Client: The target is a bacterial BrnT family toxin: MHERRFSWGANKAEANQQKHGVRFTDAVFVFGDPYRTERLDDRYGYGEERWVTTGMVRGRVLVVVYTEDTDEDNTTRLISARRARRDEQEGHYRARHRGS

The starting nanobody, numbered sequentially along its chain, is: QVQLQESGGGLVQAGGSLRLSCAASGSISSFYYIGWYRQAPGKQRELVAVIHGNIIAQADSVKGRFTISRDNAKNTVYLQMDSLRPEDTAVYYCNAESKYSPGLHYWGQGTQVTVSS

Predicted complex (target, then binder):
Amino acid sequence: MHERRFSWGANKAEANQQKHGVRFTDAVFVFGDPYRTERLDDRYGYGEERWVTTGMVRGRVLVVVYTEDTDEDNTTRLISARRARRDEQEGHYRARHRGS
Amino acid sequence: QVQLQESGGGLVQAGGSLRLSCAASGSISSFYYIGWYRQAPGKQRELVAVIHGNIIAQADSVKGRFTISRDNAKNTVYLQMDSLRPEDTAVYYCNAESKYSPGLHYWGQGTQVTVSS
Repeated sequence: MHERRFSWGANKAEANQQKHGVRFTDAVFVFGDPYRTERLDDRYGYGEERWVTTGMVRGRVLVVVYTEDTDEDNTTRLISARRARRDEQEGHYRARHRGS
Repeated sequence: QVQLQESGGGLVQAGGSLRLSCAASGSISSFYYIGWYRQAPGKQRELVAVIHGNIIAQADSVKGRFTISRDNAKNTVYLQMDSLRPEDTAVYYCNAESKYSPGLHYWGQGTQVTVSS
């Protein structure tokens, strides 16, 4: 079976929990939502593409920023994770119904 | 009640390898996730690696050196630790979160890993 691998720095995970109240161990499961959506985060400069994904984990819609390591096993690196704002939640629910 | 039993810890020289095992008394399918945390003296307990379905998450500090895997038939999760460094010295704990009672965690008693320079 083809596994998907994720990583993060311990200091970043701690800072994210303090700032947003979201554990990266929960946030990683956004990638298990078949209805998740994603977009490129254009704010970053050359040398690193950042992506933003929105998906549901245990009934909560999360927004997760990540990047892909391209040099080996395509490990996804989490950068930040937060609860979706109301407008983002509604957008996710609409996308979810369109895909049904 | 679910019990988790770690084994495989010990003393090893830097650059060496160890394989940790975590045997669960109940079915692994009853867990939302299962994996490994570690705690070095004077530090907070930190994630090493967890597995759920085809999703694997691990700390950056062990990326490329540690590999988590599972054997559902034996209700056992493994942590293969390669290229060990002195900073990997810690008590390693097996941890699982209940699938049926979210937020309920089970912890093993821990196994000591000591990496000498």

Consultant: All the structures and outcomes we discuss are computed, and none has been measured experimentally.

Client: What does S101V do? The binder's Ser101, in CDR3, has no lasting contact with the target.

Consultant: The predicted effect is positive, and this mutant becomes the parent sequence. Val101 makes no lasting contact either, but its neighbors engage the target's Arg58: Ser98 through a backbone hydrogen bond and Pro102 through packing. The branched valine may help by shaping the loop.

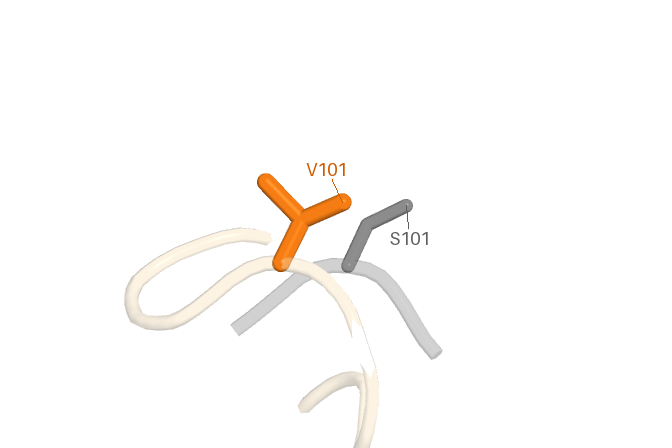
S101V, with no target residue near enough to draw; close-ups show old side chains gray, new ones orange and target residues blue. Each close-up shows one of several predicted models, with close polar atoms joined by dashes; the discussion ignores those that don't recur across predictions.

Client: How about I55V+A57L in CDR2? Ile55 rests against the target's Phe6, Val28, Phe29 and Phe31, and Ala57 against its Trp8.

Consultant: This mutant underperforms badly in silico and is dropped. No reliable complex is predicted. Shortening isoleucine could leave a gap in that hydrophobic patch, and leucine could crowd the tryptophan, but the two effects cannot be separated.

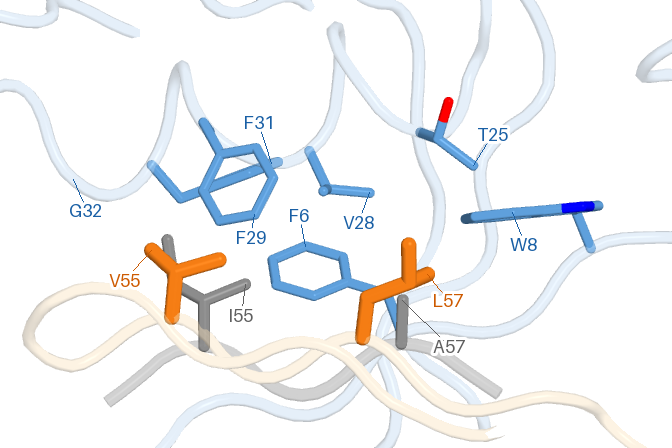
I55V+A57L with the target's Phe6, Trp8, Val28, Phe29 and Phe31.

Client: And Y32Q? In CDR1, Tyr32 hydrogen-bonds to the target's Asp26 and lies against its Phe29 and Arg58.

Consultant: It is expected to be a stronger binder, so it is carried forward. Gln32 keeps only the Phe29 contact, and the binder's Glu97 and Ser98 lose their bonds to Arg58. However, neighboring Tyr33 now leans on the target's Thr25 and hydrogen-bonds to its backbone, which may compensate.

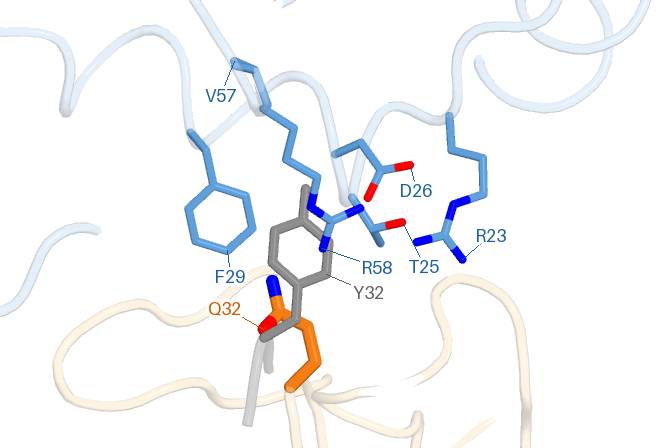
Y32Q near the target's Asp26, Phe29 and Arg58.

Client: What happens with Y33P+Q58M? Besides engaging Thr25, Tyr33 touches the target's Phe29. The binder's Gln58, in CDR2, pairs backbone to backbone with the target's Phe6 and Trp8.

Consultant: The predicted effect is strongly negative, so the parent sequence stays. The mutant has no dependable bound position. Proline removes the aromatic ring and restricts the backbone, making it a plausible cause, though methionine may contribute.

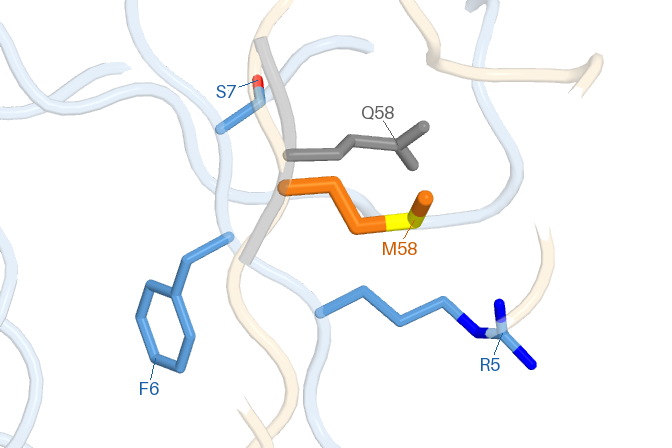
Q58M beside the target's Arg5, Phe6 and Ser7.

Client: What about H52R? His52, in CDR2, sits against the target's Phe29.

Consultant: This is expected to be a much weaker binder and is set aside. With no trustworthy complex to inspect, the contacts offer no explanation for arginine's effect in this background.

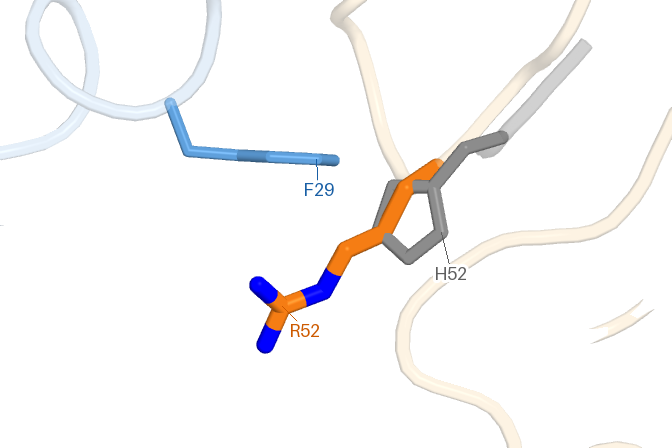
H52R next to the target's Phe29.

Client: How does Q32Y+P102I+H105Q fare? Gln32 touches the target's Phe29. In CDR3, Pro102 currently lacks a stable contact, and His105 only grazes the target's Arg23.

Consultant: It outperforms the parent sequence in silico and replaces it. The restored Tyr32 hydrogen-bonds to the target's Asp26 and meets Phe29, Val57 and Arg58. Ile102 also lies against Arg58, while Gln105 remains peripheral. The binder's Glu97 and Ser98 regain their bonds to Arg58, though Tyr33 releases Thr25. Enclosing that arginine may help, but no single change can take the credit, especially as removing Tyr32 was favorable earlier.

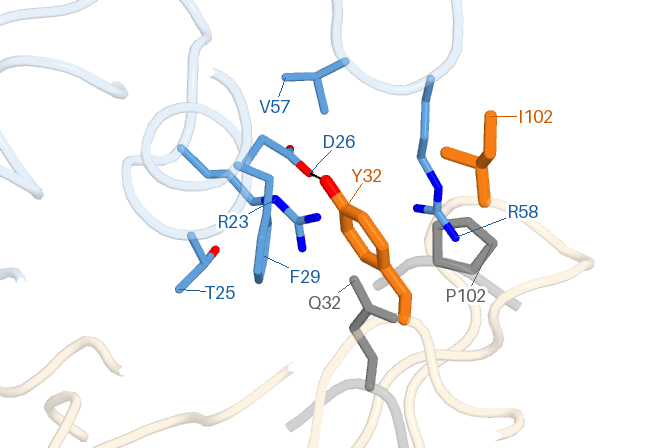
Q32Y+P102I with the target's Arg23, Asp26, Phe29, Val57 and Arg58.

Client: What does Y33F do? Tyr33 now touches just Phe29 on the target.

Consultant: The predicted effect is negative, and tyrosine stays. Phe33 keeps that contact, so packing does not explain the loss. The missing hydroxyl may matter, although it has no steady target partner in this parent sequence.

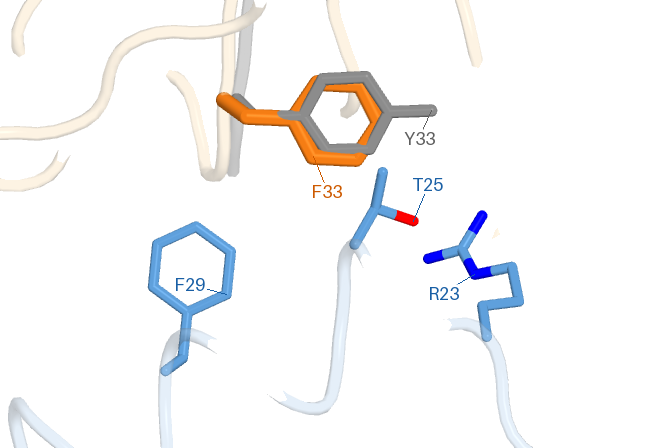
Y33F near the target's Arg23, Thr25 and Phe29.

Client: And Y32H? Tyr32 has its hydrogen bond to Asp26 and its packing against the target's Phe29, Val57 and Arg58.

Consultant: The predicted effect is neutral, so the parent sequence stands. His32 retains all but the Val57 contact, while the binder's Lys99 loses a backbone hydrogen bond to Arg58. A smaller polar ring seems able to do much the same job.

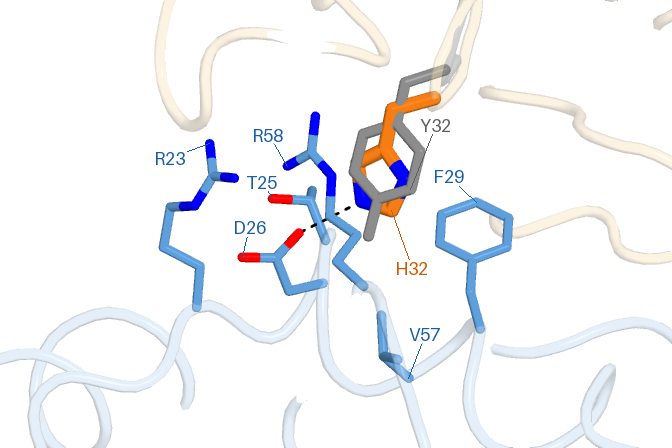
Y32H among the target's Asp26, Phe29, Val57 and Arg58.

Client: What about Y33G+E97W? Tyr33 rests on the target's Phe29, and Glu97, in CDR3, forms salt bridges with its Arg23 and Arg58.

Consultant: In silico it underperforms by a wide margin and is discarded. No convincing complex emerges. Glycine strips away a ring, while tryptophan replaces a complementary charge with bulk, and either could be responsible.

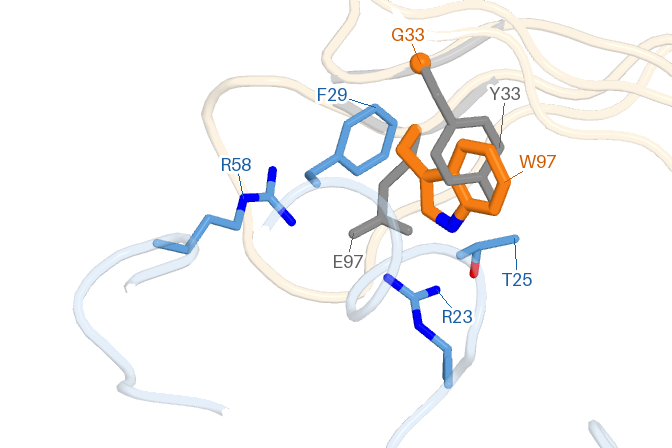
Y33G+E97W laid onto the parent sequence's pose, with the target's Arg23, Thr25, Phe29 and Arg58.

Client: How about Y32L, replacing the tyrosine that contacts the target's Asp26, Phe29, Val57 and Arg58?

Consultant: A weaker binder is expected, so Tyr32 remains. Leu32 reaches only Phe29, and the binder's framework Asp60 loses contacts with the target's Trp8 and Gly9. Glutamine also reached only Phe29, but it came with new Tyr33 contacts, a possible compensation that leucine lacks.

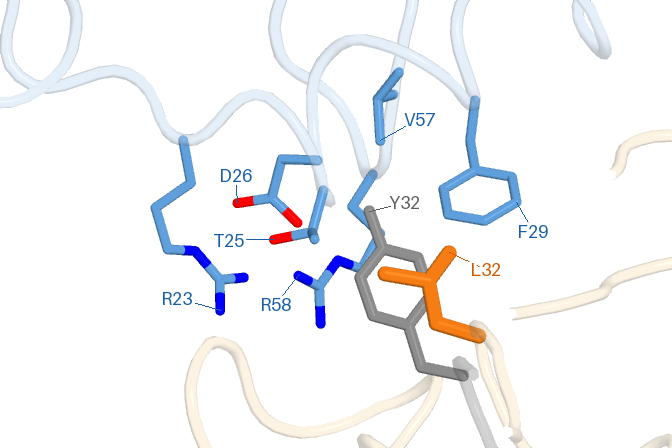
Y32L with the target's Asp26, Phe29, Val57 and Arg58.

Client: What comes of H52R+K99P? His52 touches the target's Phe29, and Lys99, in CDR3, hydrogen-bonds through its backbone to the target's Arg58.

Consultant: The predicted effect is positive, making this the new parent sequence. Arg52 and Pro99 preserve those contacts, although Tyr32 loses its bond to the target's Asp26. Proline may stiffen the loop, and it removes a positive charge near Arg58. Since H52R alone fared badly in an earlier parent sequence, arginine's effect appears to depend on context, and neither change is isolated here.

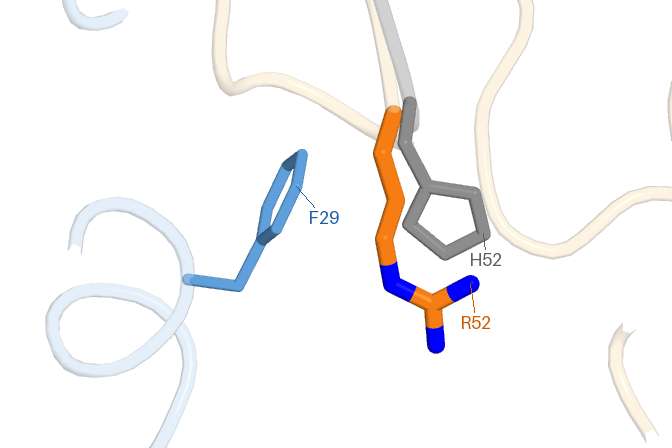
H52R against the target's Phe29.

Client: And I56W+I102Y? Ile56, in CDR2, touches the target's Glu3 and makes backbone hydrogen bonds with its Arg4 and Phe6. Ile102 rests on its Arg58.

Consultant: This mutant underperforms in silico and is not kept. Tyr102 gains contacts with the target's Arg23, Asp26 and Arg60, including hydrogen bonds. Trp56, however, lies against Arg5 and loses the backbone pairing, as does the binder's Asn54. Disrupting that strand pairing probably costs more than the added contacts return.

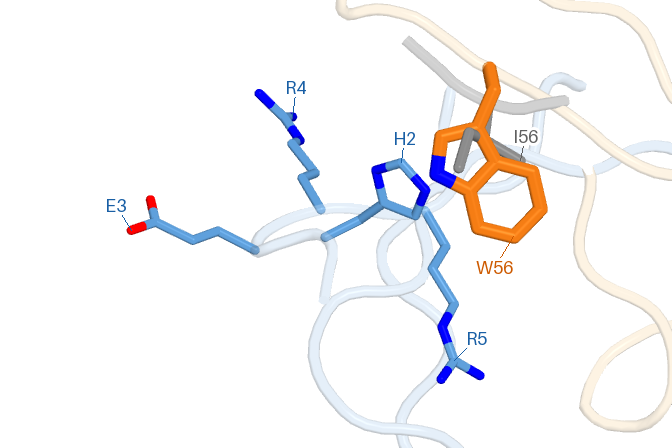
I56W beside the target's His2, Glu3, Arg4 and Arg5.

Client: What does Y33L do to the design, with Tyr33 still against the target's Phe29?

Consultant: It is expected to be a weaker binder, so the parent sequence is retained. Leu33 still meets Phe29, but contacts shuffle elsewhere, and the binder's Asp60 loses a salt bridge to the target's Arg77. Together with the phenylalanine result, this suggests that hydrophobic contact alone is insufficient here.

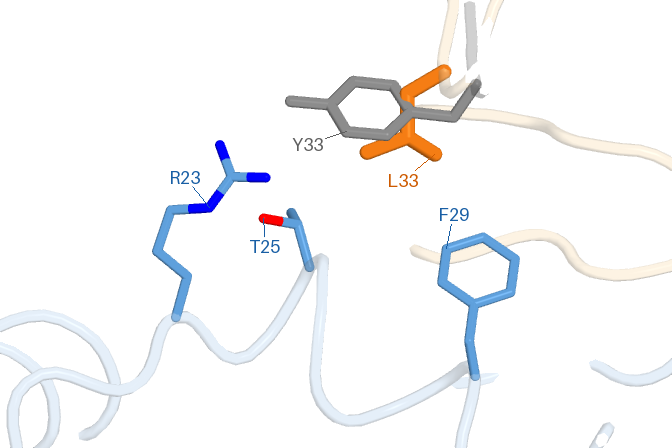
Y33L near the target's Arg23, Thr25 and Phe29.

Client: How about Y32F? At this point Tyr32 lies against the target's Phe29 and Arg58.

Consultant: The two are about level in silico, and tyrosine stays. Phe32 keeps both contacts and adds the target's Val57, while the binder's Asp60 loosens from Trp8 and Gly9. The hydroxyl seems dispensable at this position.

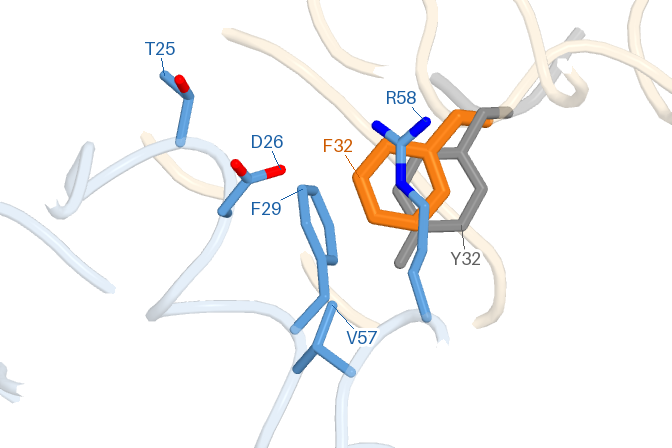
Y32F among the target's Asp26, Phe29, Val57 and Arg58.

Client: What about N54V+A59Y+E97Y? In CDR2, Asn54 hydrogen-bonds to the backbone of the target's His2 and Arg4, and Ala59 just brushes its Trp8. Glu97 bridges to its Arg23 and Arg58 but sits near the like-charged Asp26.

Consultant: A far weaker binder is expected, and the mutant is dropped. No credible complex is predicted. Valine cannot make asparagine's side-chain hydrogen bonds, and either tyrosine could crowd the interface, so the cause is unresolved.

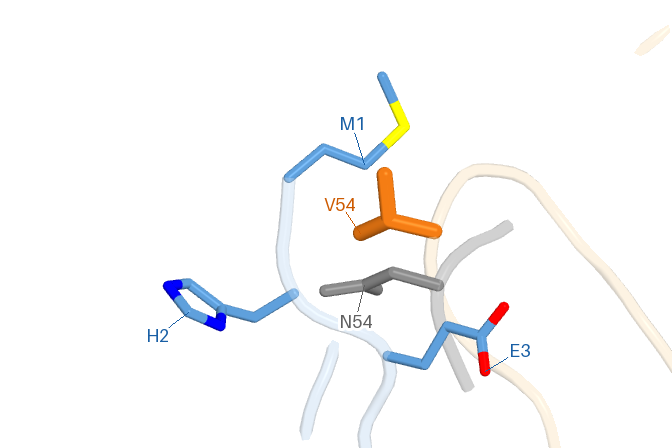
N54V by the target's Met1, His2 and Glu3.

Client: And E97V+I102V+G103F, all in CDR3? Glu97 has those salt bridges, Ile102 touches the target's Arg58, and Gly103 skims its Arg23.

Consultant: The predicted effect is roughly neutral, leaving the parent sequence in place. Val97 rests on Arg58, Val102 hardly reaches it, and Phe103 lies against Arg23. The binder's Tyr33 gains contacts with the target's Thr25, while Asp60 loses some with Ser7 and Trp8. New packing and relief from Asp26's repulsion may offset the lost salt bridges.

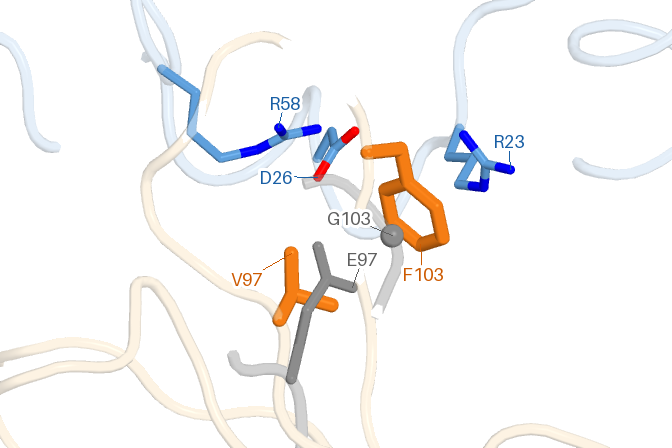
E97V+G103F with the target's Arg23, Asp26 and Arg58.

Client: What does Y100W do? Tyr100, in CDR3, has only glancing contact with the target's Arg58.

Consultant: Predicted binding is essentially unchanged, and the change is not adopted. Trp100 is just as peripheral, so the larger ring apparently finds nothing more to grip.

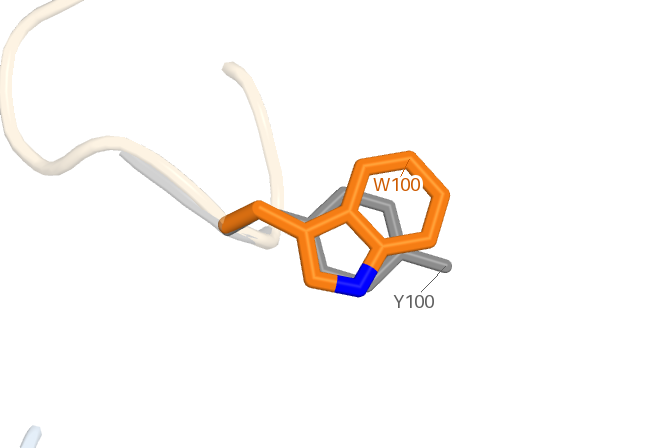
Y100W, with no target residue close enough to draw.

Client: And Y100D, at that same position on the fringe of the target's Arg58?

Consultant: It too performs about like the parent sequence in silico and is not kept. Asp100 forms no salt bridge with Arg58. Elsewhere, the binder's Tyr32 regains its bond to Asp26, and Asp60 loses its bridge to Arg77. Position 100 seems too exposed for its chemistry to matter much.

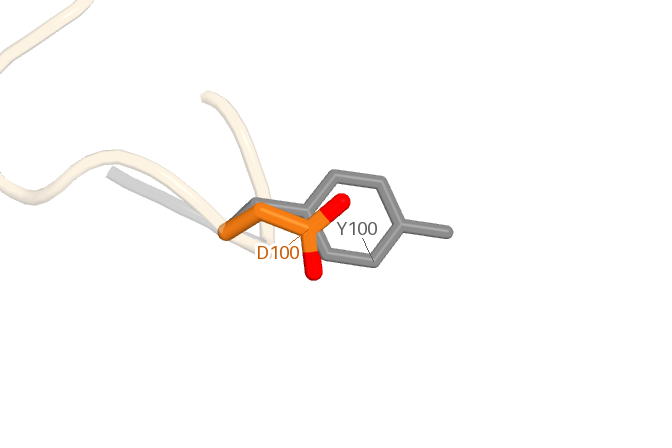
Y100D, with no target residue within drawing range.

Client: Which design is best overall?

Consultant: The one carrying H52R+K99P+S101V+P102I+H105Q, with Tyr32 restored. It far outperforms the starting nanobody in silico, and its interface is predicted with confidence. Its sequence is: QVQLQESGGGLVQAGGSLRLSCAASGSISSFYYIGWYRQAPGKQRELVAVIRGNIIAQADSVKGRFTISRDNAKNTVYLQMDSLRPEDTAVYYCNAESPYVIGLQYWGQGTQVTVSS

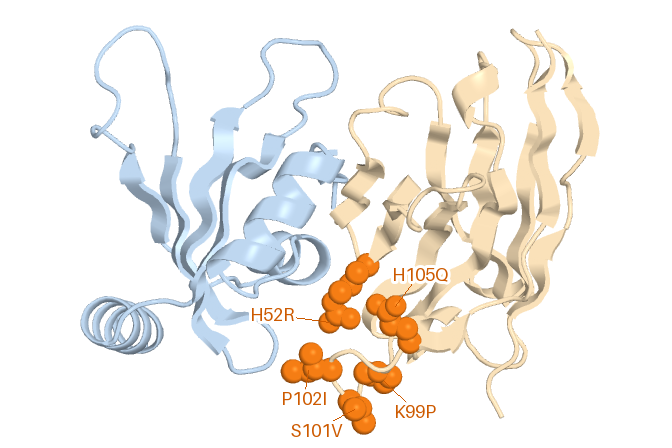
The whole final complex, with the target pale blue, the binder pale orange and side chains that differ from the start as orange spheres.

Client: So what does this target want from a binder?

Consultant: The predictions favor a strand that pairs with the target's Arg4 and Phe6, supplied by the binder's Asn54, Ile56 and Gln58. Between them, hydrophobic Ile55 and small Ala57 fit against the target's Phe6, Trp8, Val28, Phe29 and Phe31. Framework residues extend the interface, with acidic Asp60 facing the target's Arg77 and basic Lys63 facing its Asp69.

Around the target's Phe29, they favor tyrosine at binder position 33. Position 32 accepts tyrosine, phenylalanine, histidine or, in an earlier background, glutamine, while arginine at 52 depends on context. Around the target's Arg58, they favor backbone hydrogen bonds from binder positions 98 and 99, with Val101 and Ile102 nearby. Glu97 complements the target's arginines but can be traded for packing alongside other changes, and position 100 is permissive.

The predictions argue against replacing Tyr33, placing leucine at 32, or adding bulk along the CDR2 strand, although that last caution rests on combined changes.